Fitting a nanobody to a site of loop and helices

How does a binder grip a surface that mixes greasy side chains, polar amides, charges and exposed backbone? It must cover the hydrocarbon while giving buried polar groups partners to replace water. Our target is the phosphatase-like domain-containing beta-lactamase hydrolase-like protein from Hyphomicrobiales. All structures and binding effects here are computed rather than measured, and may be mistaken.

Target sequence: MNINRIADDFAVSPQISPEDVAAVKAAGYKSIICNRPDGEDMGQPEAEIIARAAEAAGLPFRHIPVVSGNITMNDLTDMAAALKELPGPVFAYCRSGGRCTNLYGAIRDRGL

Starting nanobody: EVQLVESGGGLVQAGGSLRLSCVASGINYVIIEQAWYRQPPGNERDWVATIKFSSTKYADSVKGRFTVSRDNAKNTLYLQMNSLEPEDTATYYCWDKQADIWGQGTLVTVSS

A model of the two together, with the target as the first chain:
Amino acid sequence: MNINRIADDFAVSPQISPEDVAAVKAAGYKSIICNRPDGEDMGQPEAEIIARAAEAAGLPFRHIPVVSGNITMNDLTDMAAALKELPGPVFAYCRSGGRCTNLYGAIRDRGL
Amino acid sequence: EVQLVESGGGLVQAGGSLRLSCVASGINYVIIEQAWYRQPPGNERDWVATIKFSSTKYADSVKGRFTVSRDNAKNTLYLQMNSLEPEDTATYYCWDKQADIWGQGTLVTVSS
């Protein structure tokens, strides 16, 4: 499992499995965000499956689905609120980590 | 409908400066990555500069002379062109990566 740390308090990753949640916790992350809509690829774990694994491990979980290539201001507002509410450091995933990275960058760029 | 409109082109003496603008309208997404391209007369469209958040990249031929920037509040992309050379004569286009759209172009003519 590859964890891309892009800030002291924020890291991104490609799609994870429920089994990966233990490694996320062991790496010191305190919450998980999924930025991937369900049903993008065949065999993709539903966000709820990852959410249940996270809750069982004691990690708060948030599903903030973002359409690839179409980040909206509502997406930024929802993500910024989650980053303020959730215990850090935060681990976010989507298909490749790219949407998570762009969300974080856009929040920083706009001072949110 | 998303539109990009370039302006600021014109006739300028070699060694002079111009500032190009590209205004985006009708957007329903957060602008993340945009670029300037140019098409010299009778030639193909060449990449000039890219901006993604605070990160900028430049073609070798314009490094140190051109600066790309963006004003998110105005949805405006800029290209500051200094020390212009006759070889910089071209129609300049802005490009938005998320929508994969181009502006109509603005002509820059650099006379010796």
């Amino acid at each position: 499992m590859n964890i891309n740390r892009i800030a002291d308090d924020f890291a991104v990753s490609p799609q994870i499995s429920p089994e990966d949640v233990a490694a996320v916790k062991a790496a010191g992350y305190k919450s998980i965000i999924c930025n991937r809509p369900d049903g993008e690829d065949m065999g993709q774990p539903e966000a709820e499956i990852i959410a249940r694994a996270a809750e069982a491990a004691g990690l708060p979980f948030r599903h903030i689905p973002v359409v690839s290539g179409n980040i909206t201001m509502n997406d930024l507002t929802d993500m910024a609120a989650a980053l303020k509410e959730l215990p850090g450091p935060v681990f976010a995933y989507c298909r490749s980590g790219g949407r998570c990275t762009n969300l974080y960058g856009a929040i920083r760029d706009r001072g949110l | 409908e998303v539109q990009l409109v370039e302006s600021g082109g014109g006739l300028v003496q070699a060694g002079g400066s111009l500032r190009l603008s590209c205004v985006a309208s009708g957007i329903n997404y957060v602008i993340i990555e945009q670029a300037w391209y140019r098409q010299p007369p009778g030639n193909e469209r060449d990449w000039v500069a890219t901006i993604k958040f605070s990160s900028t990249k430049y073609a070798d031929s314009v490094k140190g002379r051109f600066t790309v920037s963006r004003d998110n509040a105005k949805n405006t992309l800029y290209l500051q062109m200094n020390s212009l050379e006759p070889e910089d004569t071209a129609t300049y286009y802005c490009w938005d990566k998320q929508a994969d759209i181009w502006g109509q172009g603005t002509l820059v003519t650099v006379s010796s």

Numbering runs sequentially along each chain, without an antibody scheme. In the binder's CDR1, Val30 forms a backbone hydrogen bond with target Ile71 and rests against Ile71, Thr72, Met73 and Leu76, while Ile32 meets target Ile71 and Asn102. In CDR2, Lys52 hydrogen-bonds to target Asn102, and Phe53 covers the target helix at Asn102, Gly105, Ala106 and Asp109. From the framework, Arg70 forms a salt bridge and Asn72 a hydrogen bond with target Asp109.

Every substitution is in the binder, and each mutant is built on and compared with the best design so far.

Q: What does I32V do in CDR1?

A: The mutant is predicted to bind more weakly and is dropped. Valine, one carbon shorter, loses target Ile71 and only grazes Asn102, suggesting that this position needs reach.

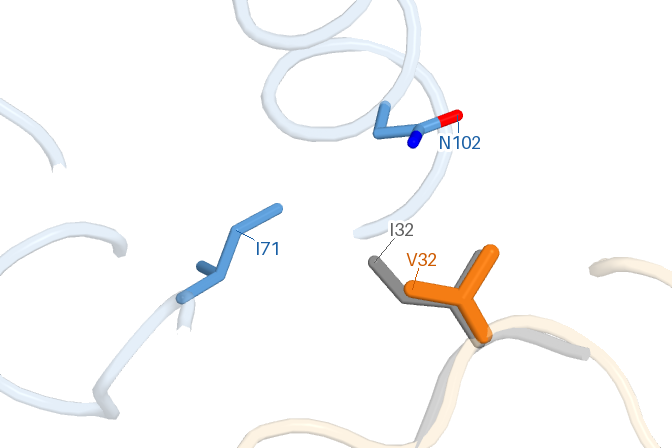
I32V beside target Ile71 and Asn102, with the old side chain gray, the new one orange and target residues blue. Only one of the repeated predictions is pictured each time, with dashes for its possible hydrogen bonds; the text goes by what most predictions agree on, which may be fewer bonds.

Q: And N28Y, also in CDR1?

A: Predicted affinity is essentially unchanged, so Asn28 stays. It brushes target Asn70 and Thr72, whereas tyrosine lies against Asn70. That closer contact apparently adds little.

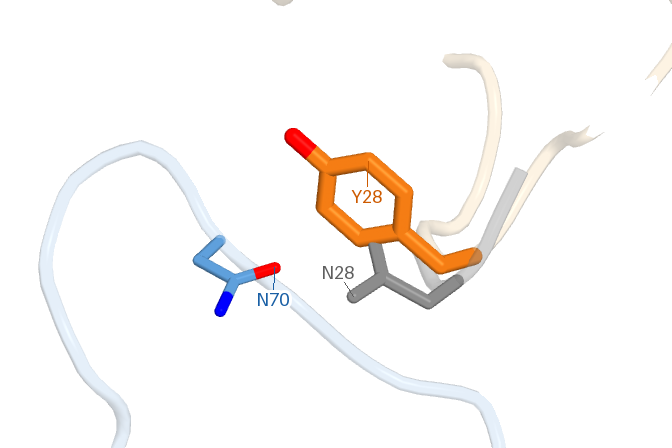
N28Y beside target Asn70.

Q: What about Y29P+Q98R, in CDR1 and CDR3?

A: The pair is predicted to be severely damaging. Originally Tyr29 skims target Asn70 and Ile71, and Gln98 skims target Gly69; the mutant cannot be placed reliably. Proline may distort the loop, or arginine may crowd it.

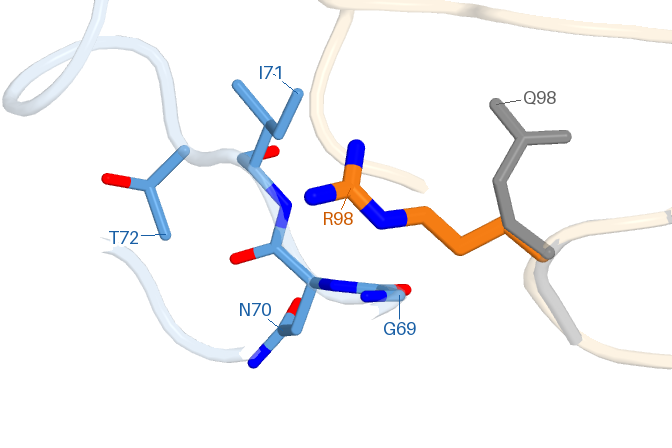
Q98R, laid onto the earlier design's pose, near target Gly69 to Thr72.

Q: How does I31N+F53Q fare?

A: Predicted affinity decreases sharply, and the binding orientation becomes uncertain. Ile31 only grazes target Arg110, while Phe53 covers a stretch of helix. Losing that ring is the likelier cause, since small glycine and alanine residues leave room for a flat face, but neither substitution is tested alone.

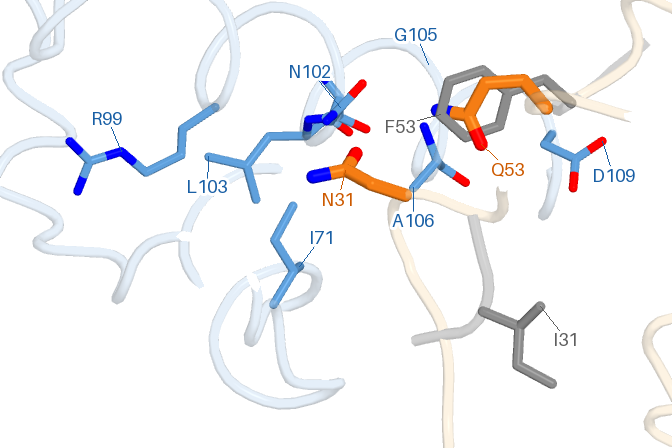
F53Q and I31N, laid onto the earlier design's pose, with target residues including Ile71, Asn102, Gly105, Ala106 and Asp109.

Q: What follows from N28D+I31T?

A: This mutant scores below the best design so far, with no dependable model of the complex. Asn28 has only slight contact with target Asn70 and Thr72, and Ile31 with target Arg110, so the contacts do not explain the loss.

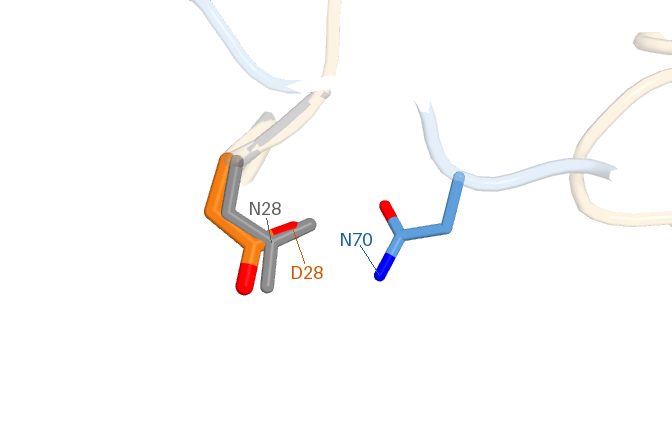
N28D beside target Asn70.

Q: What happens with Q98T in CDR3?

A: It is predicted to improve binding and is carried forward. Glutamine and threonine both just reach target Gly69, so no new contact accounts for this. Perhaps the shorter, branched side chain steadies the loop.

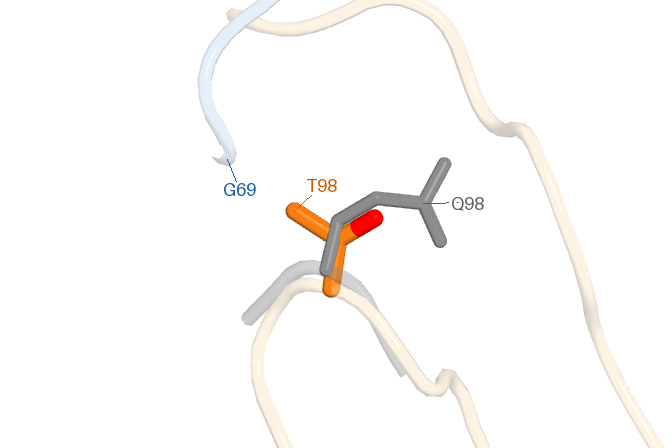
Q98T beside target Gly69.

Q: What about V30T+I32R in CDR1?

A: The mutant is predicted to bind far more weakly and has no trustworthy placement. Threonine puts a hydroxyl where Val30 meets target Ile71, Met73 and Leu76, and arginine puts a charge where Ile32 meets target Asn102. Either could be costly to bury.

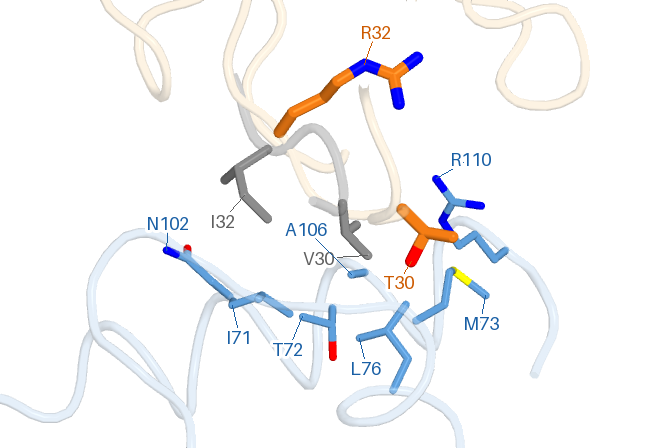
V30T and I32R, laid onto the earlier design's pose, with target residues including Ile71, Met73, Leu76 and Asn102.

Q: What does Y29F do?

A: It is predicted to be tolerated, without gain, so Tyr29 stays. Light contact with target Asn70 and Ile71 becomes firmer contact with Asn70. The hydroxyl seems dispensable.

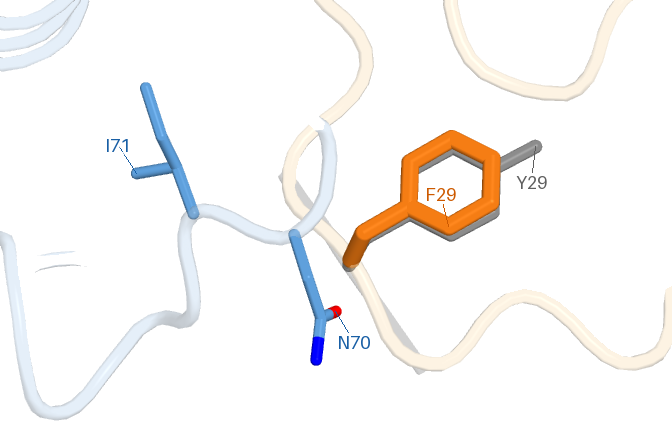
Y29F beside target Asn70 and Ile71.

Q: And Y29I+S54R, in CDR1 and CDR2?

A: Predicted affinity decreases. Ile29 settles against target Asn70, while Arg54, like serine, only brushes target Asp109 and forms no salt bridge. Binder Asn28 gains a backbone hydrogen bond with target Met73, and Ile32 regains contact with target Ile71. These added contacts leave the decline unexplained.

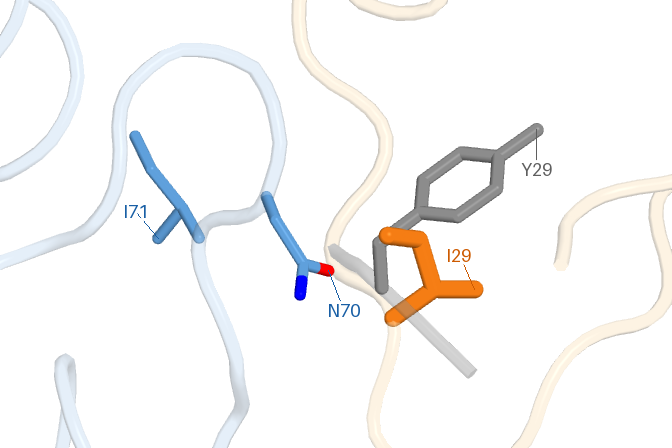
Y29I beside target Asn70 and Ile71.

Q: How does Y29R+D100N fare?

A: The pair is predicted to be advantageous, and both substitutions are kept. Arg29 lies against target Asn70, which tyrosine only skimmed, while position 100 in CDR3 has no lasting target contact before or after. Both make the binder more positive, which may matter, but their contributions cannot be separated.

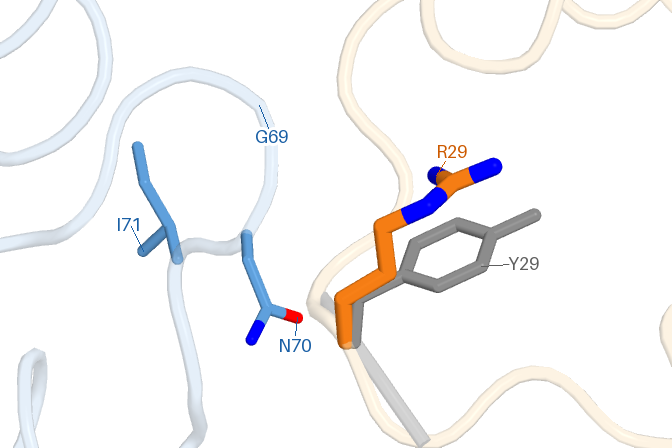
Y29R beside target Gly69, Asn70 and Ile71.

Q: What comes of V30I+I32L?

A: This mutant is predicted to bind more tightly and becomes the best design so far. Ile30 keeps the backbone bond and the contacts with target Ile71, Met73 and Leu76, though not Thr72. Leu32 meets target Asn102 as isoleucine did. An extra carbon at 30 or different branching at 32 may fit more snugly.

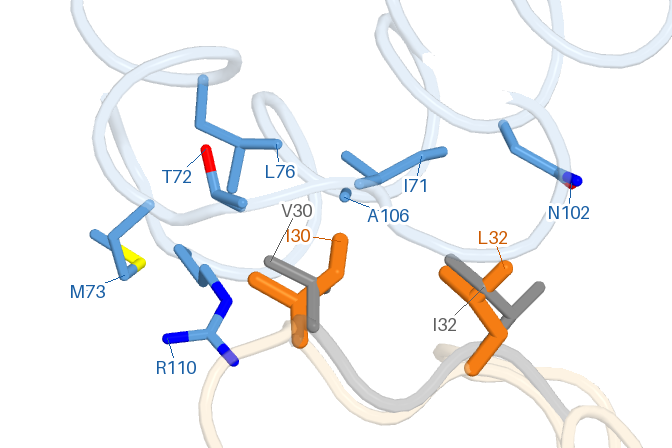
V30I and I32L with target residues including Ile71, Met73, Leu76 and Asn102.

Q: What about R29Y+K97Y?

A: It scores far below the best design so far. Restoring Tyr29 trades firm contact with target Asn70 for glancing contact with Asn70 and Ile71. Neither residue at 97, in CDR3, steadily meets the target. Losing two positive charges or reshaping CDR3 could contribute.

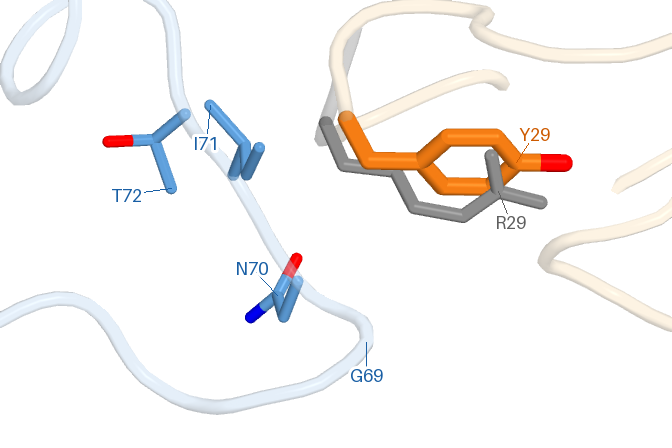
R29Y beside target Gly69 to Thr72.

Q: What does K52S+F53Y do in CDR2?

A: Predicted affinity decreases steeply. Serine loses the hydrogen bond from Lys52 to target Asn102, presumably being too short. Tyr53 keeps target Asn102 and Gly105 but exchanges Ala106 and Asp109 for Thr101. Either the lost bond or the shifted contacts could be responsible.

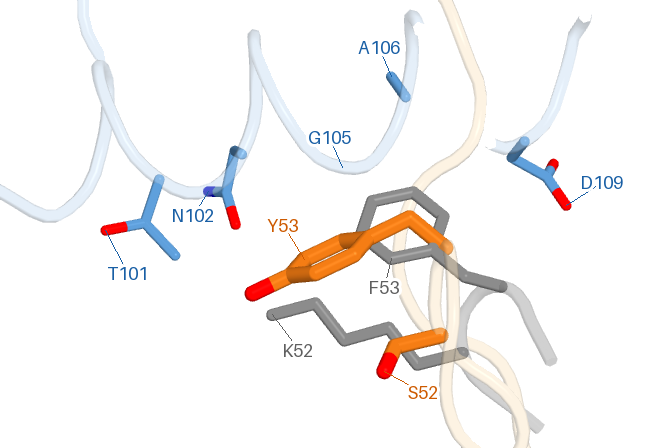
F53Y and K52S beside target Thr101, Asn102, Gly105, Ala106 and Asp109.

Q: And R29N+T98Y?

A: These are predicted to impair binding greatly, leaving the complex poorly defined. Beforehand, Arg29 rests on target Asn70, and Thr98 by now sits close against target Gly69. Asparagine may fall short, or tyrosine may be too bulky beside that loop.

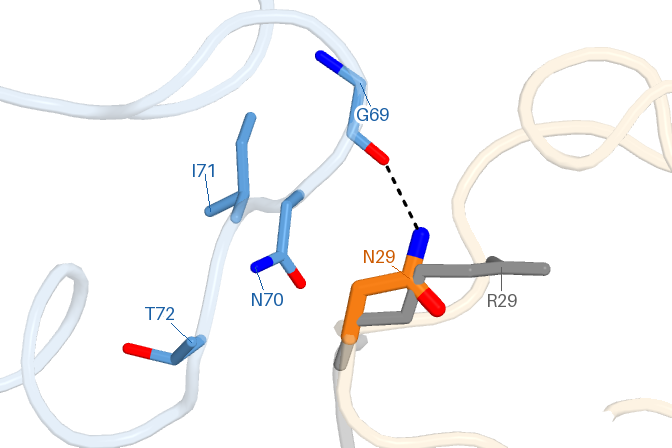
R29N beside target Gly69 to Thr72.

Q: What happens with I30V+K52S?

A: The mutant is predicted to bind much more weakly. Val30 keeps the backbone bond but contacts target Thr72 in place of Met73, and Ser52 again loses target Asn102. Since valine served in earlier designs and both K52S mutants fall sharply, the missing lysine is the stronger suspect, though never tested alone.

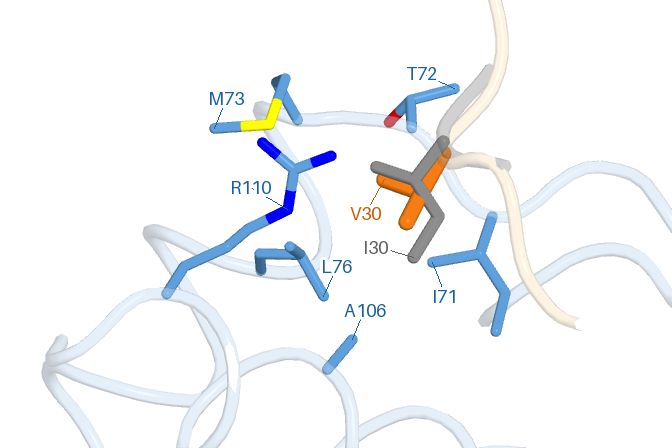
I30V with target residues including Ile71, Thr72, Met73 and Leu76.

Q: What about R29L+I30P?

A: This pair is predicted to be highly damaging, and no credible binding arrangement emerges. Proline lacks a backbone NH and restricts the chain, so it could break the bond from position 30 to target Ile71. Replacing Arg29 beside target Asn70 may add to the cost.

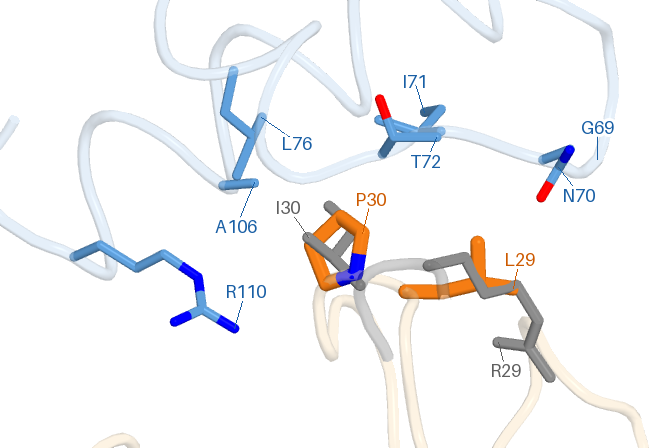
I30P and R29L with target residues including Asn70, Ile71, Thr72 and Leu76.

The best design overall carries Y29R+V30I+I32L+Q98T+D100N. It is predicted to bind far more tightly than the start, and its interface is modelled with confidence.

Final nanobody: EVQLVESGGGLVQAGGSLRLSCVASGINRIILEQAWYRQPPGNERDWVATIKFSSTKYADSVKGRFTVSRDNAKNTLYLQMNSLEPEDTATYYCWDKTANIWGQGTLVTVSS

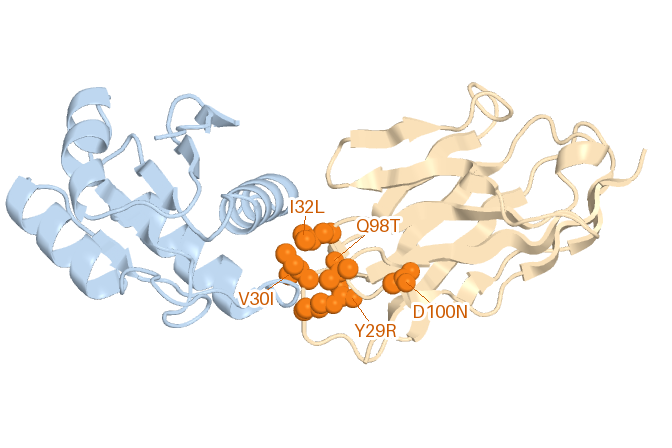
The whole final complex, with the target pale blue, the binder pale orange and side chains that differ from the start as orange spheres.

What does this target want? The predictions favor a branched hydrocarbon at binder position 30, against target Ile71, Met73 and Leu76, with its backbone free to bond to Ile71. Around target Asn102, they favor leucine or isoleucine at 32 and a long hydrogen-bond donor, lysine, at 52, with Phe53 covering the helix. Binder Asn72, never varied, keeps its bond to target Asp109, whereas the starting salt bridge from binder Arg70 is not among the final contacts. Along the target loop, they favor compact Thr98 beside Gly69, and Arg29 beside Asn70, together with Asn100.

They disfavor shortening position 32. Mutants with proline in CDR1, polar residues at 30 to 32, large residues at 98 or replacements at 52 and 53 also fare poorly in the predictions, though that evidence comes from paired substitutions. Extra contact alone does not ensure higher predicted affinity.